The target is a Bet v I/Major latex protein domain-containing protein from Eucalyptus: MSGQVSYETEVKAGAAKVWGLYGTTKMALLAKEALPDTIIGLDILEGQGAVGTIIKITLAGGFSYKEKFTKVDHENRVKETEAIEGGFLNMGLSLYRLRLEVIGKDEESCMIKSTIEYEITNGASFDVSLVSVKLFADIAEVVKKQLTISASAN

The starting design is a 67-residue minibinder: NEDELVSPAQQEGYISLLNYLAEQAWIASGGKSRRIREFMEKLERVKDQPLTPRDIRELFEELRRLQ

The predicted pose of the binder on its target:
Amino acid sequence: MSGQVSYETEVKAGAAKVWGLYGTTKMALLAKEALPDTIIGLDILEGQGAVGTIIKITLAGGFSYKEKFTKVDHENRVKETEAIEGGFLNMGLSLYRLRLEVIGKDEESCMIKSTIEYEITNGASFDVSLVSVKLFADIAEVVKKQLTISASAN
Amino acid sequence: NEDELVSPAQQEGYISLLNYLAEQAWIASGGKSRRIREFMEKLERVKDQPLTPRDIRELFEELRRLQ
Repeated sequence: MSGQVSYETEVKAGAAKVWGLYGTTKMALLAKEALPDTIIGLDILEGQGAVGTIIKITLAGGFSYKEKFTKVDHENRVKETEAIEGGFLNMGLSLYRLRLEVIGKDEESCMIKSTIEYEITNGASFDVSLVSVKLFADIAEVVKKQLTISASAN
Repeated sequence: NEDELVSPAQQEGYISLLNYLAEQAWIASGGKSRRIREFMEKLERVKDQPLTPRDIRELFEELRRLQ
């Protein structure tokens, strides 16, 4: 059994500025700093933002997982990560993949699209309503605040 | 299978997710819901106890009712 959920929103900042956060480890670092009651731990275990980068994320309450960057396409502004340890992998998923896309609209606006793809381990029971884009929607709001303030300061 | 204990790894996953969701509900309440605080305290008491799939399902149902 497989499925996906997605969320998208418009940002009044150019795609290149937004990708400078999403296409590196800066998005995760900003999210940790801006949402300290939600993300209580963030550890870059390997790499500096290219494919093969491994990050450990700990959410409030102790929910923790490691993710690996499996795709960082700077030309098309697409990043994919996959859970490799912990989190939903302990609860019956065989795949948890995040895809982050920054889609240009014009010079001063773009869309952020966040997609979670998942697969349930054969024979496992898993409540798919537990898979939520809320964290990434909240991160997108942080990015909007960061970049529109910066754009105004020009 | 309802009578068998979940594995330690599965239990850690479920309990930590319940804690995360309860924290999100607590934040959404403005830090004011006594029932959510009591539920989080219950999670602390049960986190190291042997749990079955029925126990886990009942905890998720309880949290759902508090929201």

The site combines nonpolar target side chains, including L59, F63, F88, M91 and L130, with loop segments at D37–T38 and A60–G62. The binder covers it mainly with helix 1, using Y14, S16, L17, N19, Y20 and E23, while its helix 3 supplies F60. Every structure and outcome here reflects a computed view of the interface rather than a laboratory measurement.

## Candidate 1: S16W

The S16W mutant should bind the target far less avidly than the parent sequence, meaning the best design so far. Binder S16 lies against target G62 and F63, and with tryptophan there the binder has no reliably modelled position. The indole is probably too large for a spot so near the target backbone. Serine stays.

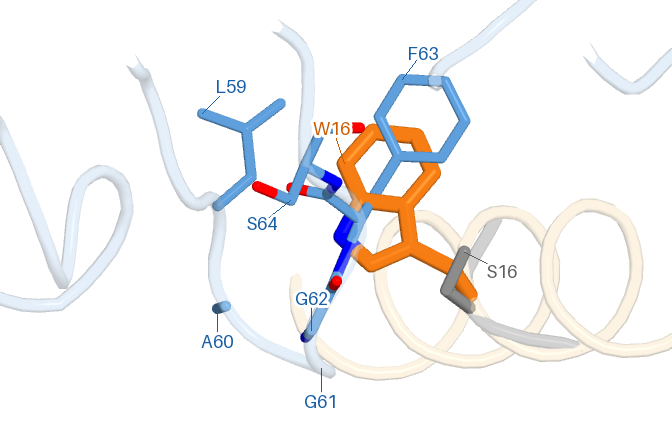
S16W laid onto the parent's pose, with the old side chain gray, the new one orange and target residues L59 to S64 blue. The close-ups each come from a single predicted structure, whose polar contacts are dashed; the discussion ignores those that don't recur across predictions.

## Candidate 2: Y14Q and F60V

This variant, modelled in complex with the target, is seemingly a weaker binder. In the parent sequence, Y14 rests on target M91 and F60 on target L130. Removing both rings leaves the binding geometry uncertain, though neither replacement can be blamed individually. Both are dropped.

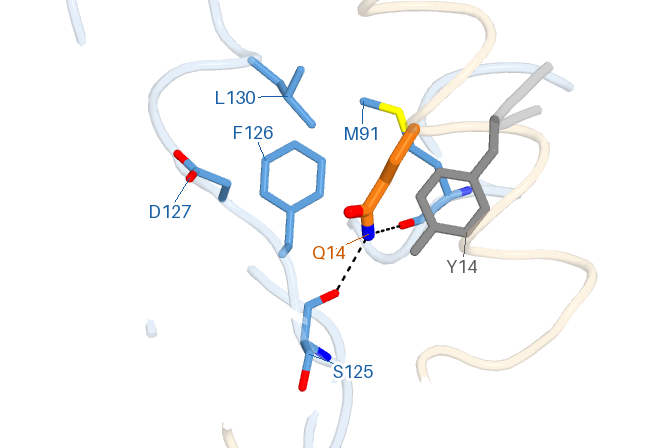
Y14Q, shown with target residues including M91, D127 and L130.

## Candidate 3: Y14F

For Y14F, the predicted verdict is an equivalent binder. Phenylalanine meets target M91 as tyrosine does, suggesting that the hydroxyl adds little. The parent sequence is retained.

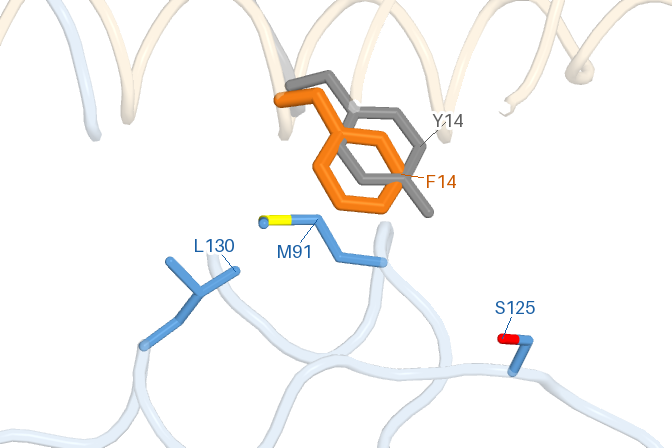
Y14F with target M91, S125 and L130.

## Candidate 4: L17K and F60A

This mutant should bind much less avidly than the parent sequence. Binder L17 normally sits among target F63, F88, M91 and L130, the last of which also touches binder F60. No dependable complex emerges after the replacements, and neither is kept. Burying a lysine charge in this oily patch is probably costly, but the loss of the ring on helix 3 may also contribute.

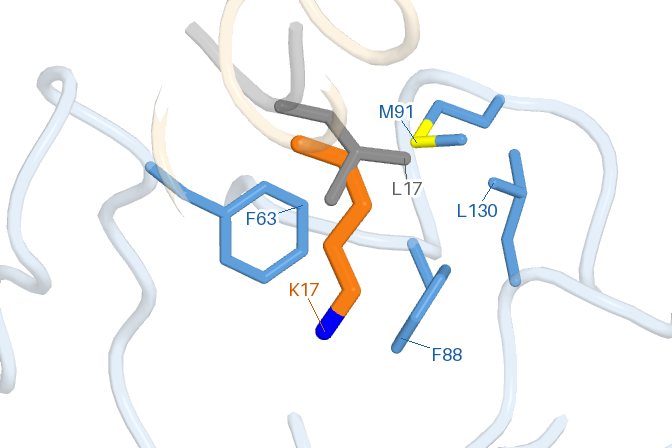
L17K with target F63, F88, M91 and L130.

## Candidate 5: S16A and E23L

Modelled with the target, this variant seems no different as a binder. A16 keeps the contacts with target G62 and F63, and L23 takes the glutamate's place against target A60. Neither the serine hydroxyl nor the acidic charge appears essential, and the parent sequence stands.

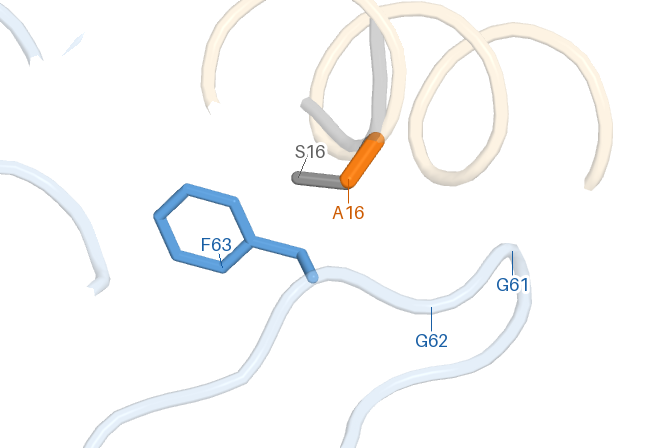
S16A beside target G61, G62 and F63.

## Candidate 6: Y14L

The prediction for Y14L is an impaired binder. Where tyrosine lies on target M91, leucine yields no trustworthy arrangement and is discarded. Since phenylalanine is tolerated, a flat ring seems to matter more here than hydrophobicity alone.

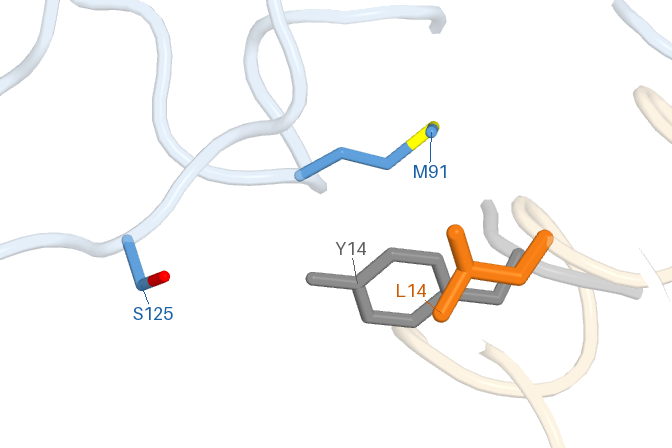
Y14L with target M91 and S125.

## Candidate 7: Y14H

The Y14H mutant should bind the target more avidly than the parent sequence. Histidine preserves the contact with target M91 using a smaller, more polar aromatic ring. This fits a preference for a flat side chain against the methionine, although the unchanged partner leaves the gain itself unexplained. Y14H is carried forward.

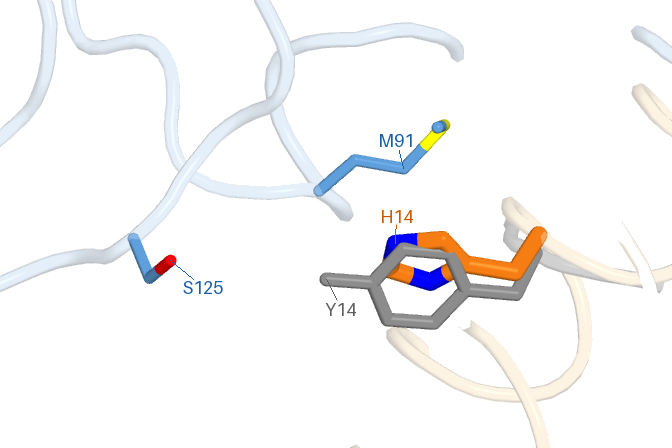
Y14H with target M91 and S125.

## Candidate 8: Q24S and F60L

In the modelled complex, this variant appears to bind about as well as its parent. Binder Q24, on helix 1, only grazes target D37 and T38, and serine makes no lasting contact. L60 still reaches target L130, while binder A9 gains a contact with target N90. These shifts may be minor or may offset one another, and neither replacement is adopted.

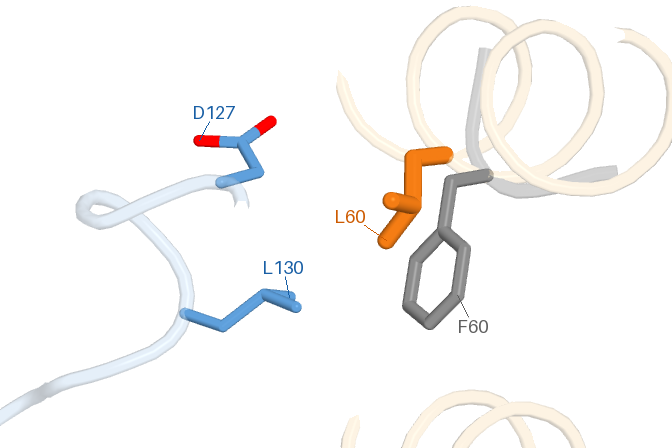
F60L with target D127 and L130.

## Candidate 9: G13A

For G13A, the computed verdict is a greatly improved binder. Glycine at this helix 1 position scarcely reaches target F63 and M91, whereas alanine settles against N90 and M91. The added methyl group plausibly fills a small gap, and alanine's greater helix propensity may also steady the binding helix. G13A joins the parent sequence.

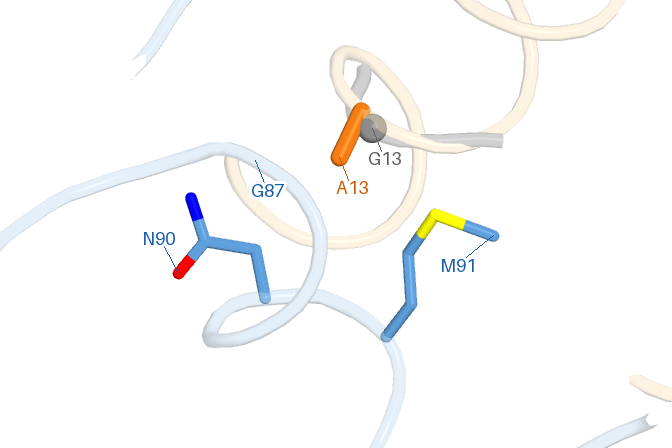
G13A with target G87, N90 and M91.

## Candidate 10: F60M

The F60M mutant should bind less avidly than the parent sequence. Both side chains touch target L130, so the contacts alone do not explain the decline. Flexible methionine may cost more to hold in place than phenylalanine or the leucine tolerated alongside Q24S. F60 remains.

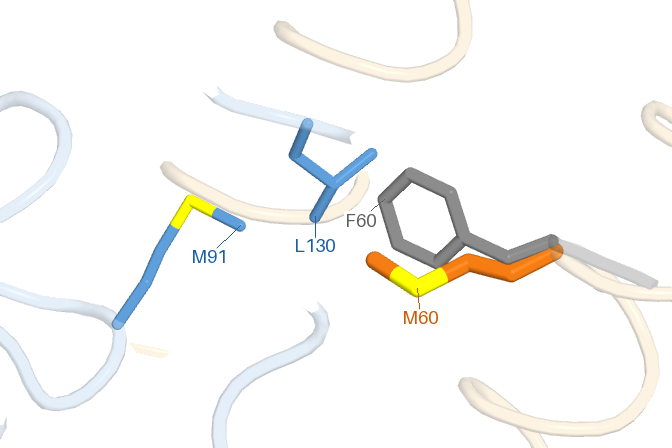
F60M with target M91 and L130.

## Candidate 11: A13V and S16N

This variant, modelled on the target, is seemingly a weaker binder. V13 adds target F63 and G87 to alanine's partners, N90 and M91. N16 retains target G62 and F63 and forms a hydrogen bond to the G62 backbone. Extra contacts need not be favorable: either larger side chain may crowd the interface, and both residues suit a helix less well than alanine. Their effects cannot be separated, and both are dropped.

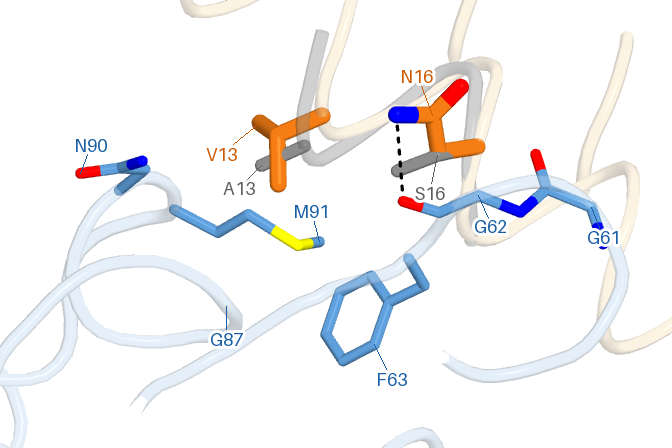
A13V and S16N with target G61 to F63, G87, N90 and M91.

## Candidate 12: L17F

The predicted verdict on L17F is an improved binder. Phenylalanine engages the same target residues as leucine: F63, F88, M91 and L130. Its broader surface probably fills this nonpolar patch more completely and may interact favorably with the target's aromatic rings. L17F is kept.

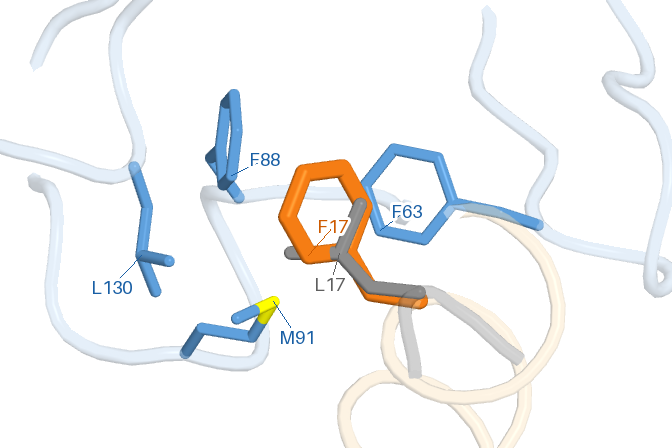
L17F among target F63, F88, M91 and L130.

## Candidate 13: N19E

The N19E mutant should bind the target much as the parent sequence does. Either side chain lies against target G61, and the new carboxylate finds no charged partner, which may be why it brings no benefit. N19 stays.

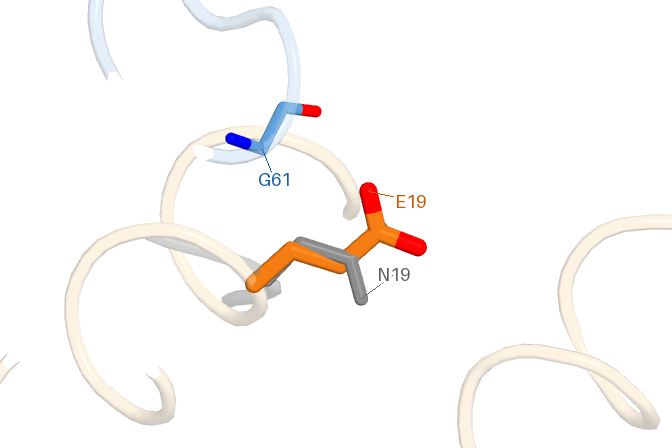
N19E beside target G61.

## Candidate 14: Q10A and E23S

Modelled in complex, this variant looks like a stronger binder. On helix 1, position 10 only brushes target N90 before and after, while S23 has less contact with target A60 than glutamate has. The neighboring binder residue Q24, however, now rests against target T38 and hydrogen-bonds to it. Shorter side chains may let the helix settle toward that loop, but neither replacement is tested alone. Both enter the parent sequence.

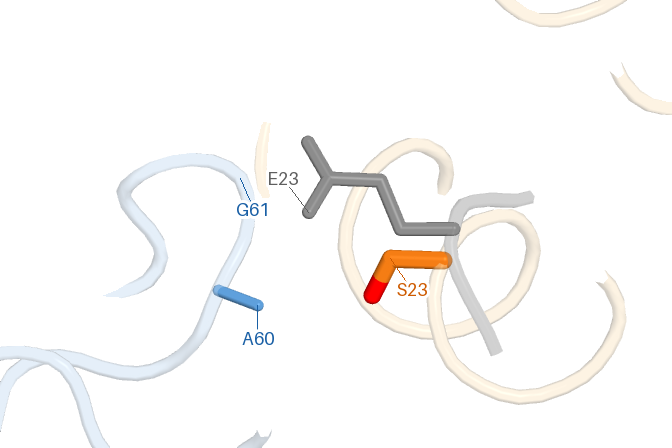
E23S with target A60 and G61.

## Candidate 15: I27L

For I27L, the expected result is an equivalent binder. Both isomers touch target D37 from the far end of helix 1, suggesting that the placement of the branch matters little. Isoleucine is retained.

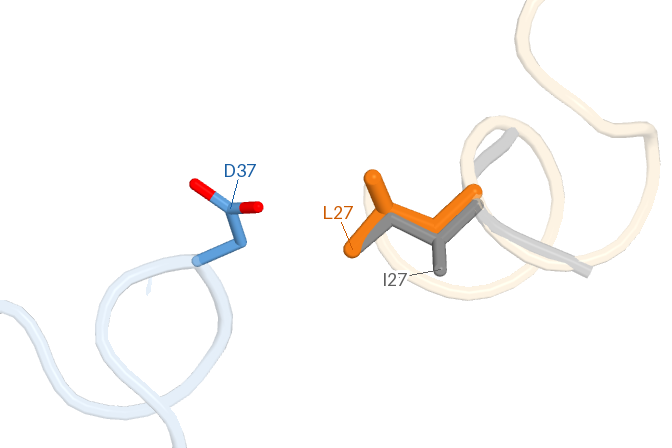
I27L beside target D37.

## Candidate 16: Q11N

The Q11N mutant should bind about as avidly as the parent sequence. Neither amide makes a persistent target contact from this helix 1 position, so shortening the side chain presumably leaves the interface undisturbed. Q11 stays.

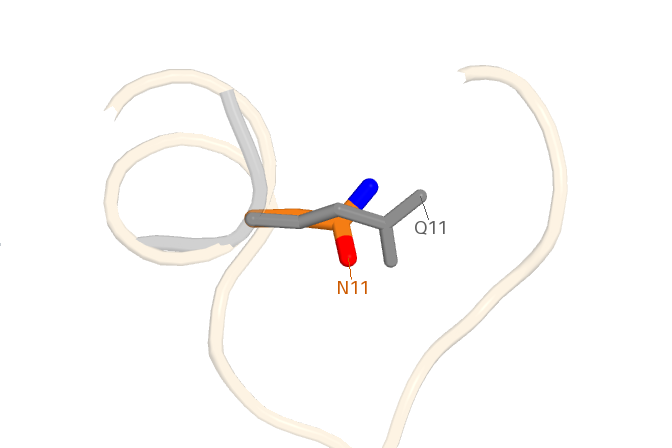
Q11N, with no target residue near enough to be drawn.

## The resulting design

The best design overall is candidate 14, which carries Q10A, G13A, Y14H, L17F and E23S: NEDELVSPAAQEAHISFLNYLASQAWIASGGKSRRIREFMEKLERVKDQPLTPRDIRELFEELRRLQ

It is predicted to bind far better than the starting design, and its interface is modelled with confidence.

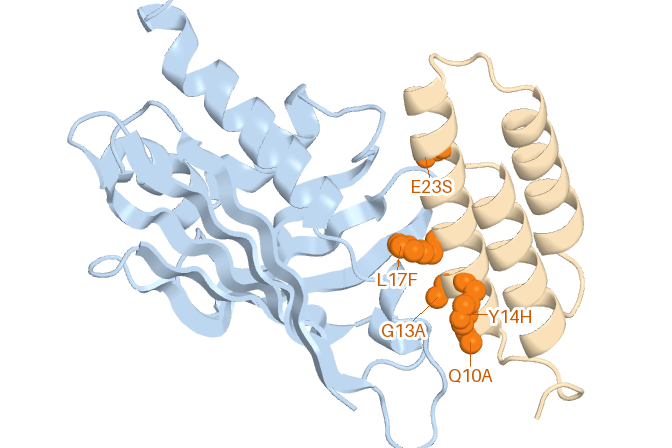
The whole final complex, with the target pale blue, the binder pale orange and side chains that differ from the start as orange spheres.

## What the target wants

The predictions favor a helix that presents a large nonpolar side chain at binder position 17 to target F63, F88, M91 and L130, with phenylalanine preferred over leucine. Beside target M91, they favor alanine at position 13 and an aromatic ring at 14, histidine being the best of those tried. Position 16, against target G62 and F63, is best kept as small as serine or alanine.

Around this core, binder Y20 lies on target T38, L59 and A60, though no replacement tests its role. Short side chains at 10 and 23 are favored as a pair and accompany the hydrogen bond from binder Q24 to target T38. Position 19 accepts asparagine or glutamate, and 27 accepts isoleucine or leucine. On helix 3, F60 covers target L130, where leucine may also serve, and R64 forms a salt bridge with target D127 in the final model.

The predictions disfavor glycine at 13, leucine at 14, tryptophan at 16 and methionine at 60. Evidence from paired replacements alone also cautions against lysine at 17, glutamine at 14, valine or alanine at 60, and enlarging 13 and 16 together, even when doing so adds contacts.